# Varying a minibinder against a bacterial nucleotidyl transferase domain protein

The target was a bacterial polymerase nucleotidyl transferase domain-containing protein.

Target sequence: MNRENLIAFLKAHGAEIRGYGVKSLALFGSVARDEATANSDIDLLVEFDGKVTFDCYMDLKFFLEDSLGCPVDVVSKKMLKPQIRDVIETEAIYVS

Starting binder sequence: PFEHLSLKELKKEYKRLVRNYIEDIIIGAMIIDLGLKDIKELDLDDKEDREWKEFWLEFIPDIFKTIVKFGNRVIEAKNELKKRQ

The predicted pose of the binder on its target:
Amino acid sequence: MNRENLIAFLKAHGAEIRGYGVKSLALFGSVARDEATANSDIDLLVEFDGKVTFDCYMDLKFFLEDSLGCPVDVVSKKMLKPQIRDVIETEAIYVS
Amino acid sequence: PFEHLSLKELKKEYKRLVRNYIEDIIIGAMIIDLGLKDIKELDLDDKEDREWKEFWLEFIPDIFKTIVKFGNRVIEAKNELKKRQ
Repeated sequence: MNRENLIAFLKAHGAEIRGYGVKSLALFGSVARDEATANSDIDLLVEFDGKVTFDCYMDLKFFLEDSLGCPVDVVSKKMLKPQIRDVIETEAIYVS
Repeated sequence: PFEHLSLKELKKEYKRLVRNYIEDIIIGAMIIDLGLKDIKELDLDDKEDREWKEFWLEFIPDIFKTIVKFGNRVIEAKNELKKRQ
């Protein structure tokens, strides 16, 4: 999946993604750096509106994987240690 | 929930549910391990650390509830397969 196609997909499905409680969504990792290969996972940094349930977290992951046909790693911004969050933010490309 | 699926569709859905259940367990276990390690390092004199502990005390049981929910879906699909075969 190239970066621009992924961004377009995520914007097109914005309403569905917000339905899982997503406040903001960003790409990071190899796709964001435009270094992804055919076997690369898609790495997404997610901030949720309020209290997230694990059910919603996993359902979002499964929705995206089913839609995109490849593995998706959903990383909660809240769960990251500050130092790791800062590193991810330097390469993050926000979609919403 | 499965009554309207053909036998072929039901077999396909069962495989999907088992895969998702396995991932649910693996990711849940990794997050529980992370949460328990985080709790050990918190300074409970710090308000933000107390709030972070409260988050984990809610989220960890929620992980277990979700794993049970996915497991029940797998059992239901398995039972429907047995009934048709």

All structures and effects on binding here are computed predictions, plausible but never measured.

## 1. W52F

The first candidate carried W52F in the binder's second helix, where the tryptophan had rested against target K78 and M79. The mutation was predicted to enhance affinity greatly, and this candidate became the parent sequence.

F52 lay along target M79, L80, K81 and P82. Binder D38, E48 and F55 gained contacts with target K81, P82 and V52, respectively, while binder F70 left target F62. The smaller ring probably fitted this stretch better, letting its neighbours settle closer.

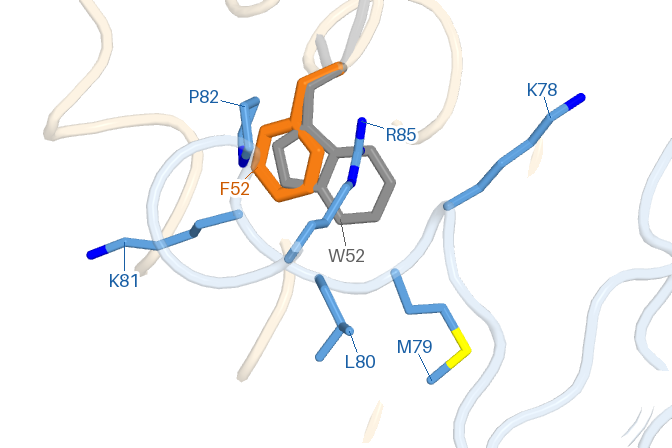
W52F, with the old binder laid onto the new pose, the old side chain in gray, the new in orange, and target K78 to P82 and R85 in blue. In every panel, a dashed line is a polar contact in that particular model; some don't hold up in repeat predictions, and the text doesn't count them.

## 2. I31R and I63K

This candidate combined I31R in the first helix with I63K in the second. Binder I31 had touched target Y57 and M79, and I63 had touched target F54. With these mutations, the modelled binder held the target far less firmly, and neither was kept.

No reliable placement on the target emerged, so there were no new contacts to read. Burying charges against a hydrophobic surface was the likely problem, though either mutation or both could have been responsible.

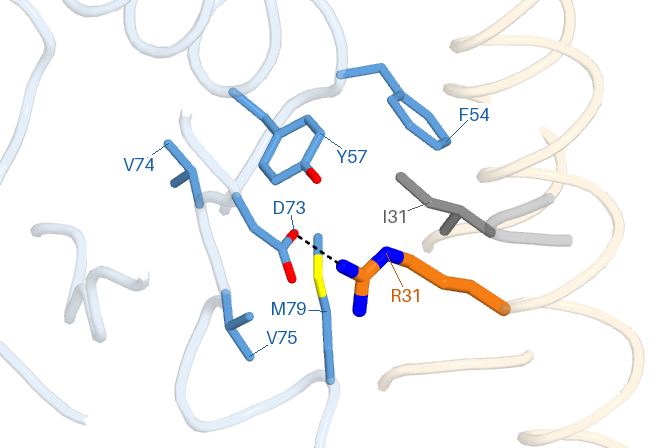
I31R with target F54, Y57, D73, V74, V75 and M79.

## 3. D24G

D24G removed a first-helix side chain that had only grazed target F54, M58 and F62. In predicted binding, the candidate was superior to the parent sequence and replaced it.

G24 remained in faint contact with target F54 and M58, and binder R19 gained a salt bridge to target D66. Aspartate is costly to strip of water, so the benefit may have come from removing a charge beside hydrophobic residues.

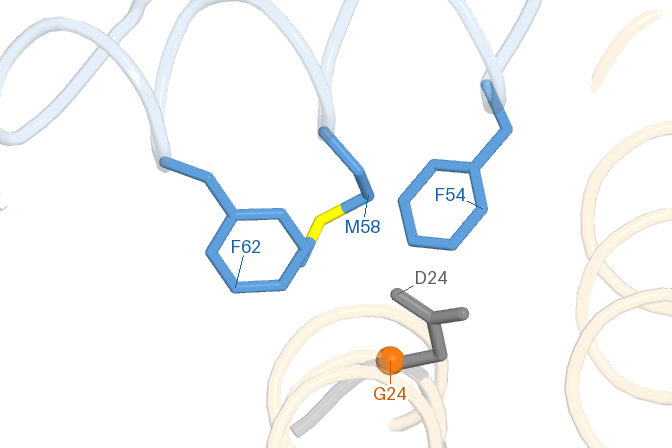
D24G with target F54, M58 and F62.

## 4. E58R

E58R reversed the charge of a second-helix residue that had brushed target K51. The candidate's affinity was estimated to be close to that of the parent sequence, which was retained.

R58 lay against target K51 and hydrogen-bonded to the backbone of target V52. Repulsion from the lysine may have offset the new bond, or the site may have been too exposed to matter much.

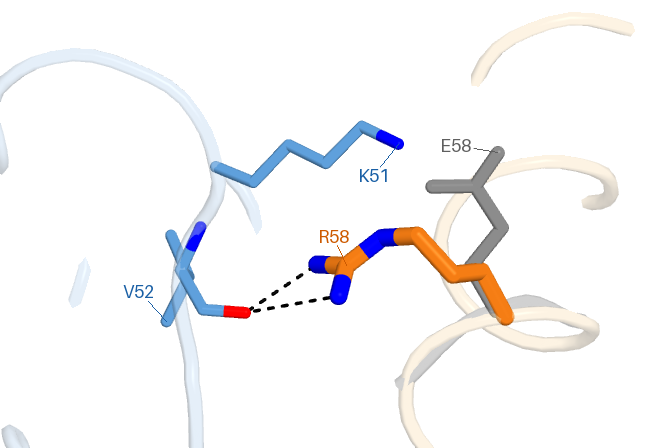
E58R with target K51 and V52.

## 5. F52W and W56I

F52W and W56I both fell in the second helix. Binder F52 had covered target M79 through P82, and W56 had leaned on target M79. The pair was predicted to reduce affinity greatly and was dropped.

W52 reached only target M79, and I56 made no lasting contact. Binder I31, E48 and F55 lost packing, although R16 and D38 gained salt bridges and E23 met target K61. Undoing the first candidate's mutation could plausibly explain the decline, leaving the effect of W56I unknown.

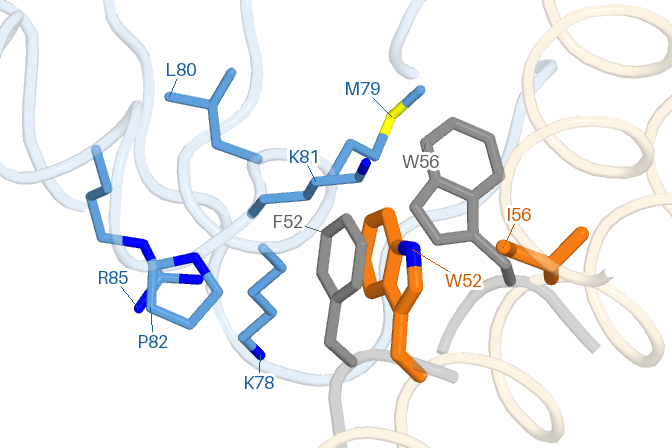
F52W and W56I with target K78 to P82 and R85.

## 6. W56R and R73Q

W56R came with R73Q, both in the second helix. Binder W56 had rested on target M79, while R73 had skimmed target D55. With both mutations, the binder was expected to hold the target about as firmly, and the parent sequence stayed.

R56 hydrogen-bonded to the backbone of target M79, and Q73 had no stable partner. Binder T66 and K69 gained contacts with target D55, as did F70 with target F62. Tryptophan thus seemed dispensable at position 56, at least in this combination.

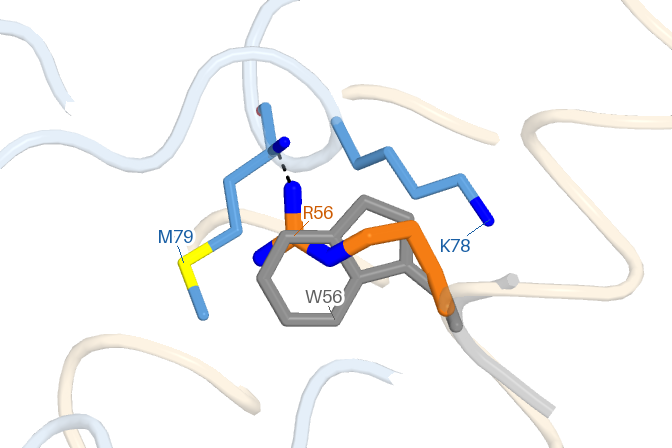
W56R with target K78 and M79.

## 7. F55Q

F55Q replaced a second-helix ring that had sat among target V52, K78 and M79. Predicted binding was far inferior to that of the parent sequence, so F55 stayed.

Q55 touched target K78 and hydrogen-bonded to its backbone, but no longer reached V52 or M79. Binder I31 also lost target M79, and F52 lost target P82, while binder T66, K69 and F70 gained contacts. A flexible polar side chain apparently could not replace the ring's hydrophobic packing.

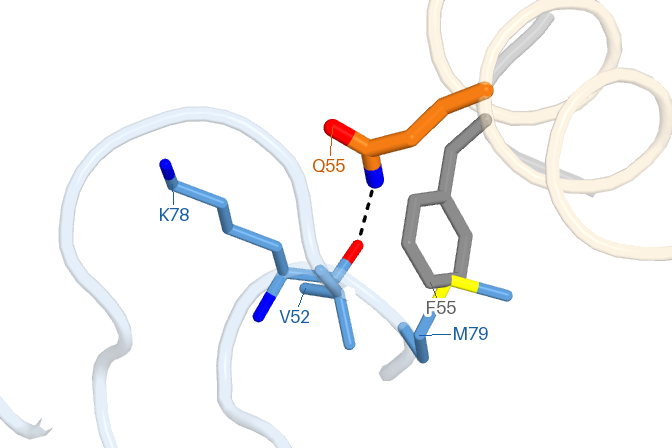
F55Q with target V52, K78 and M79.

## 8. E48L

E48L changed a second-helix glutamate that had lain against target P82. Estimated affinity was near that of the parent sequence, and the mutation was not adopted.

L48 touched the same proline. The carbon portion of glutamate probably already supplied what this contact could use, leaving little to gain from a more hydrophobic residue.

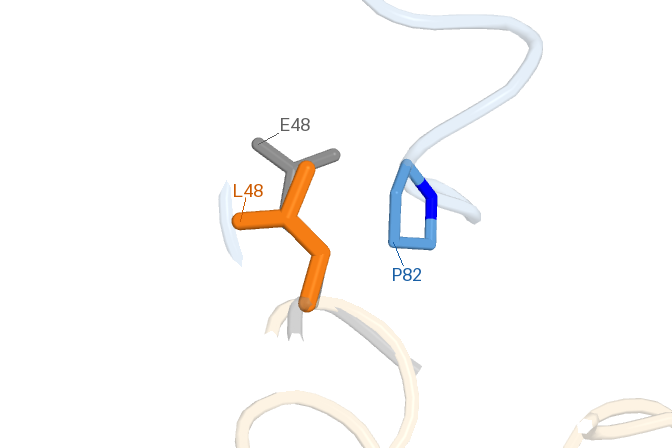
E48L with target P82.

## 9. D38A

D38A shortened a first-helix residue that had rested against target K81. The change was computed to be neutral for affinity, and the parent sequence stood.

A38 only grazed the lysine, and binder F52 lost contact with target P82. Neither contact appeared to be essential by itself.

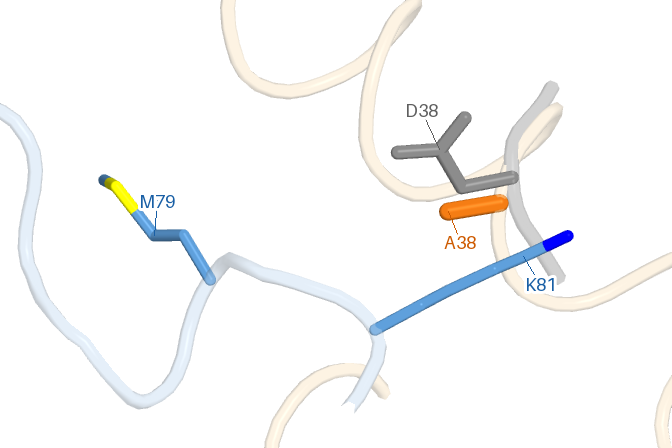
D38A with target M79 and K81.

## 10. D49S and D62N

D49S and D62N removed negative charges from the second helix. Binder D49 had hydrogen-bonded to target Q83, while D62 had touched target T53 and bonded to the backbone of target F54. The modelled binder held the target about as firmly, and neither mutation was carried forward.

S49 had no persistent contact and binder F52 lost target M79, but N62 preserved the aspartate's interactions. Position 62 probably did not need a charge, since an amide can also accept a backbone hydrogen bond.

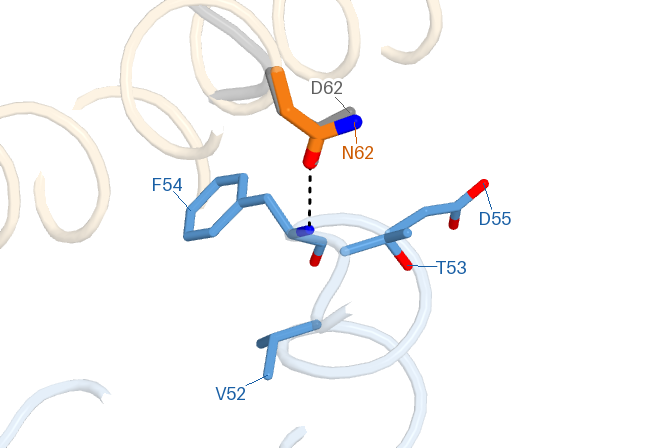
D62N with target V52, T53, F54 and D55.

## 11. I27T and L34K

I27T and L34K both lay in the first helix. Binder I27 had contacted target F54, M58 and K61, whereas L34 had no regular partner on the target. In predicted binding, this candidate surpassed the parent sequence and took its place.

T27 kept target F54 and M58 and exchanged K61 for Y57, while K34 stayed unengaged. A smaller residue at 27 may have fitted better, or lysine may have suited an exposed position 34. The comparison could not separate these explanations.

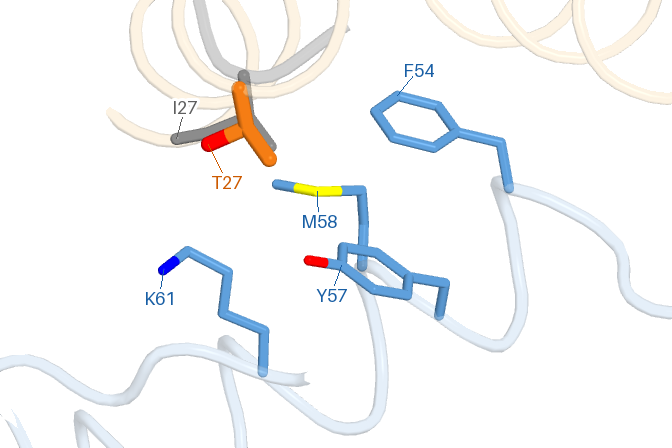
I27T with target F54, Y57, M58 and K61.

## 12. T27V

T27V exchanged a hydroxyl for a methyl group on the residue touching target F54, Y57 and M58. Affinity was estimated to be similar to that of the parent sequence, which kept T27.

V27 retained target F54 and M58 but not Y57. Because valine and threonine are alike in shape, the tie suggested that the hydroxyl and the tyrosine contact mattered little.

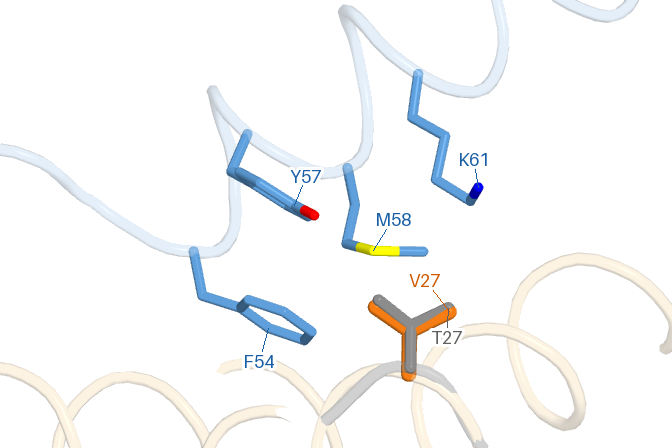
T27V with target F54, Y57, M58 and K61.

## 13. N20S and F55Q

This candidate paired N20S in the first helix with F55Q in the second. Binder N20 had touched target F62, and F55 had contacted target V52, K78 and M79. Together they were predicted to reduce affinity, and both were discarded.

S20 still met target F62, but Q55 only skimmed target K78 and M79, and binder I31 lost M79. Salt bridges from binder E48 to target R85 and E58 to target K51 did not compensate. F55Q was the likelier cause, given its effect alone in candidate 7.

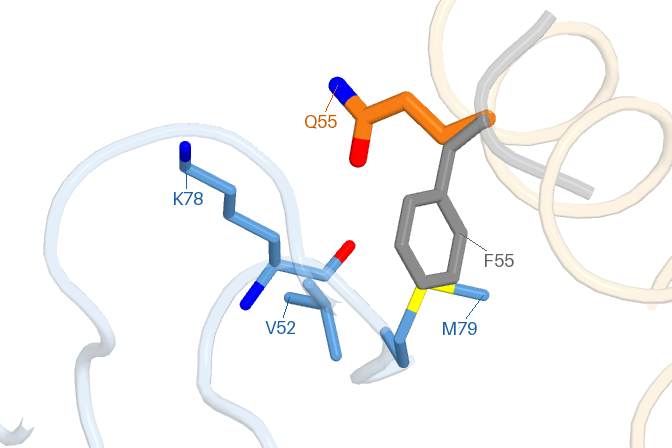
F55Q beside target V52, K78 and M79.

## 14. F52Y

F52Y added a hydroxyl to the ring lying along target M79 through P82. The binder was predicted to hold the target about as firmly, and F52 was retained.

Y52 kept that packing and hydrogen-bonded to the backbones of target M79 and K81. Binder K34 also bonded to the M79 backbone. Such bonds replace bonds to water, which may explain the lack of gain. The site seemed to prefer a single ring, with or without a hydroxyl, to tryptophan.

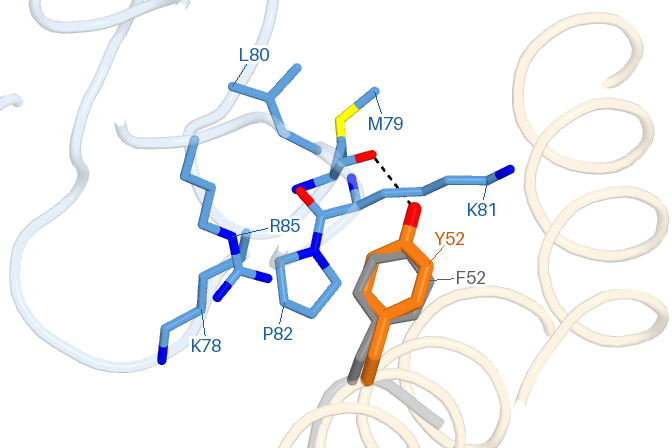
F52Y with target K78 to P82 and R85.

## 15. N20W

N20W put a large aromatic group in the first helix, where asparagine had touched target F62. Computed binding was on par with the parent sequence, which remained unchanged.

W20 spread over target F54, M58 and F62 and hydrogen-bonded to target D59, while binder I67 reached target F54. However, binder T27, D62 and F70 lost packing against target F54, T53 and M58, respectively. The bulky ring seemingly traded existing contacts for its own.

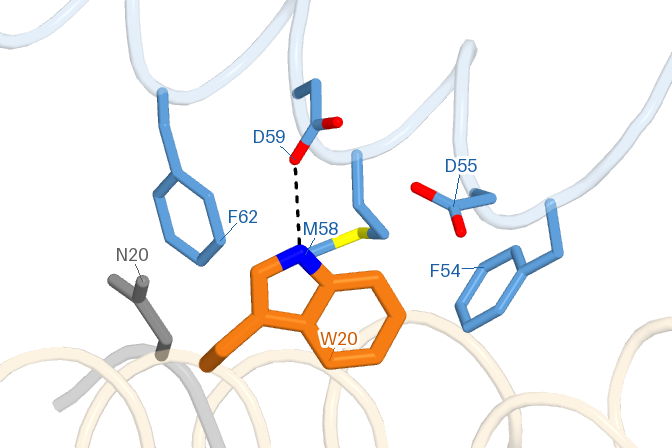
N20W with target F54, D55, M58, D59 and F62.

## 16. D49Y

D49Y replaced a second-helix aspartate that, in this parent sequence, had only brushed target P82. Estimated affinity was about the same, and the mutation was set aside.

Y49 rested on the proline and binder L42 reached target K81, but binder F52 lost target M79. As with E48L, offering more hydrophobic surface to this proline appeared to bring little.

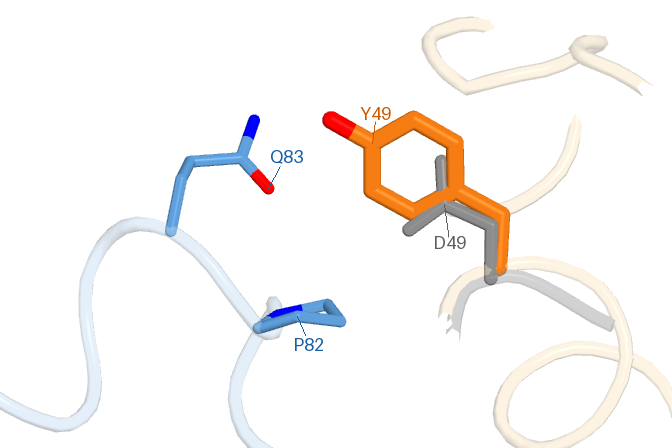
D49Y with target P82 and Q83.

## 17. F55Y

F55Y added a hydroxyl to the second-helix ring seated among target V52, K78 and M79. The mutation was predicted to reduce affinity and was not kept.

Y55 held target K78 and M79 but lost V52. Binder F59 also lost target V52 and T53, although E58 gained a salt bridge to target K51. The hydroxyl probably fitted poorly in this hydrophobic site, consistent with the decline seen for polar glutamine.

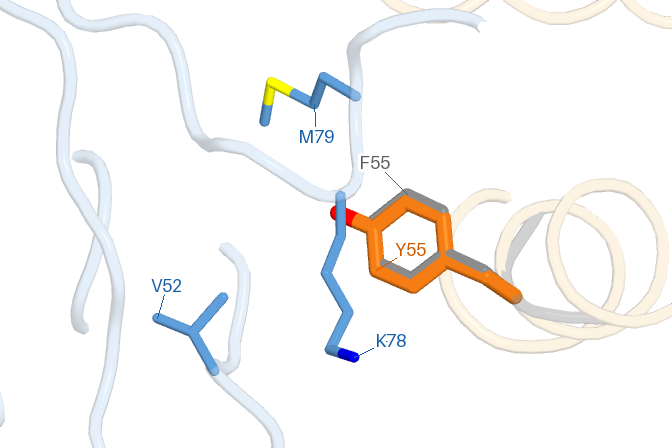
F55Y with target V52, K78 and M79.

## The best design and what the target wants

Candidate 11 was the best overall. It carried D24G, I27T, L34K and W52F, and its predicted binding was far better than that of the starting binder.

Final binder sequence: PFEHLSLKELKKEYKRLVRNYIEGIITGAMIIDKGLKDIKELDLDDKEDREFKEFWLEFIPDIFKTIVKFGNRVIEAKNELKKRQ

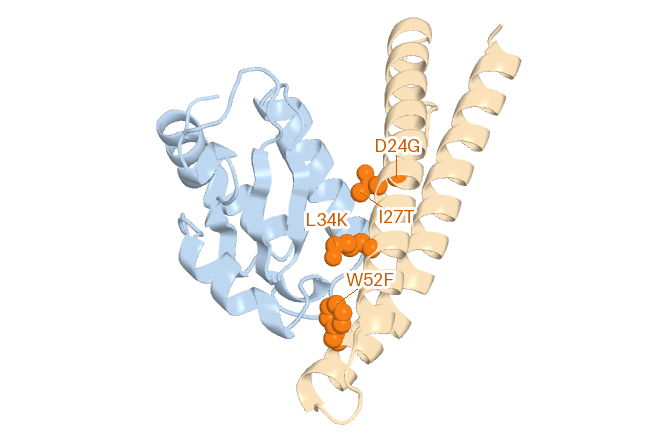
The final complex, with the target in pale blue, the binder in pale orange, and side chains that differ from the start as orange spheres.

The predictions favored a hydrophobic core around target V52, F54 and M79. Binder position 55 did best as phenylalanine, and position 52 as phenylalanine or tyrosine. Binder I31 and I63 appeared important, though they were changed only together. Binder F59 also lay in this core but was never varied.

Beside target F54 and M58, the predictions favored small binder residues: glycine over aspartate at 24, and threonine or valine at 27, where the gain was never separated from L34K. Around the core, binder R19, E41 and K69 formed salt bridges to target D66, K81 and D55, respectively, and either aspartate or asparagine at 62 bonded to the target backbone. Changes at binder 20, 38, 48, 49 and 58 offered no predicted gain, even when they added contacts.

The predictions argued against tryptophan at binder 52, glutamine or tyrosine at 55, and positive charges placed together at 31 and 63. On this target, they rewarded a close hydrophobic fit more than additional hydrogen bonds or salt bridges.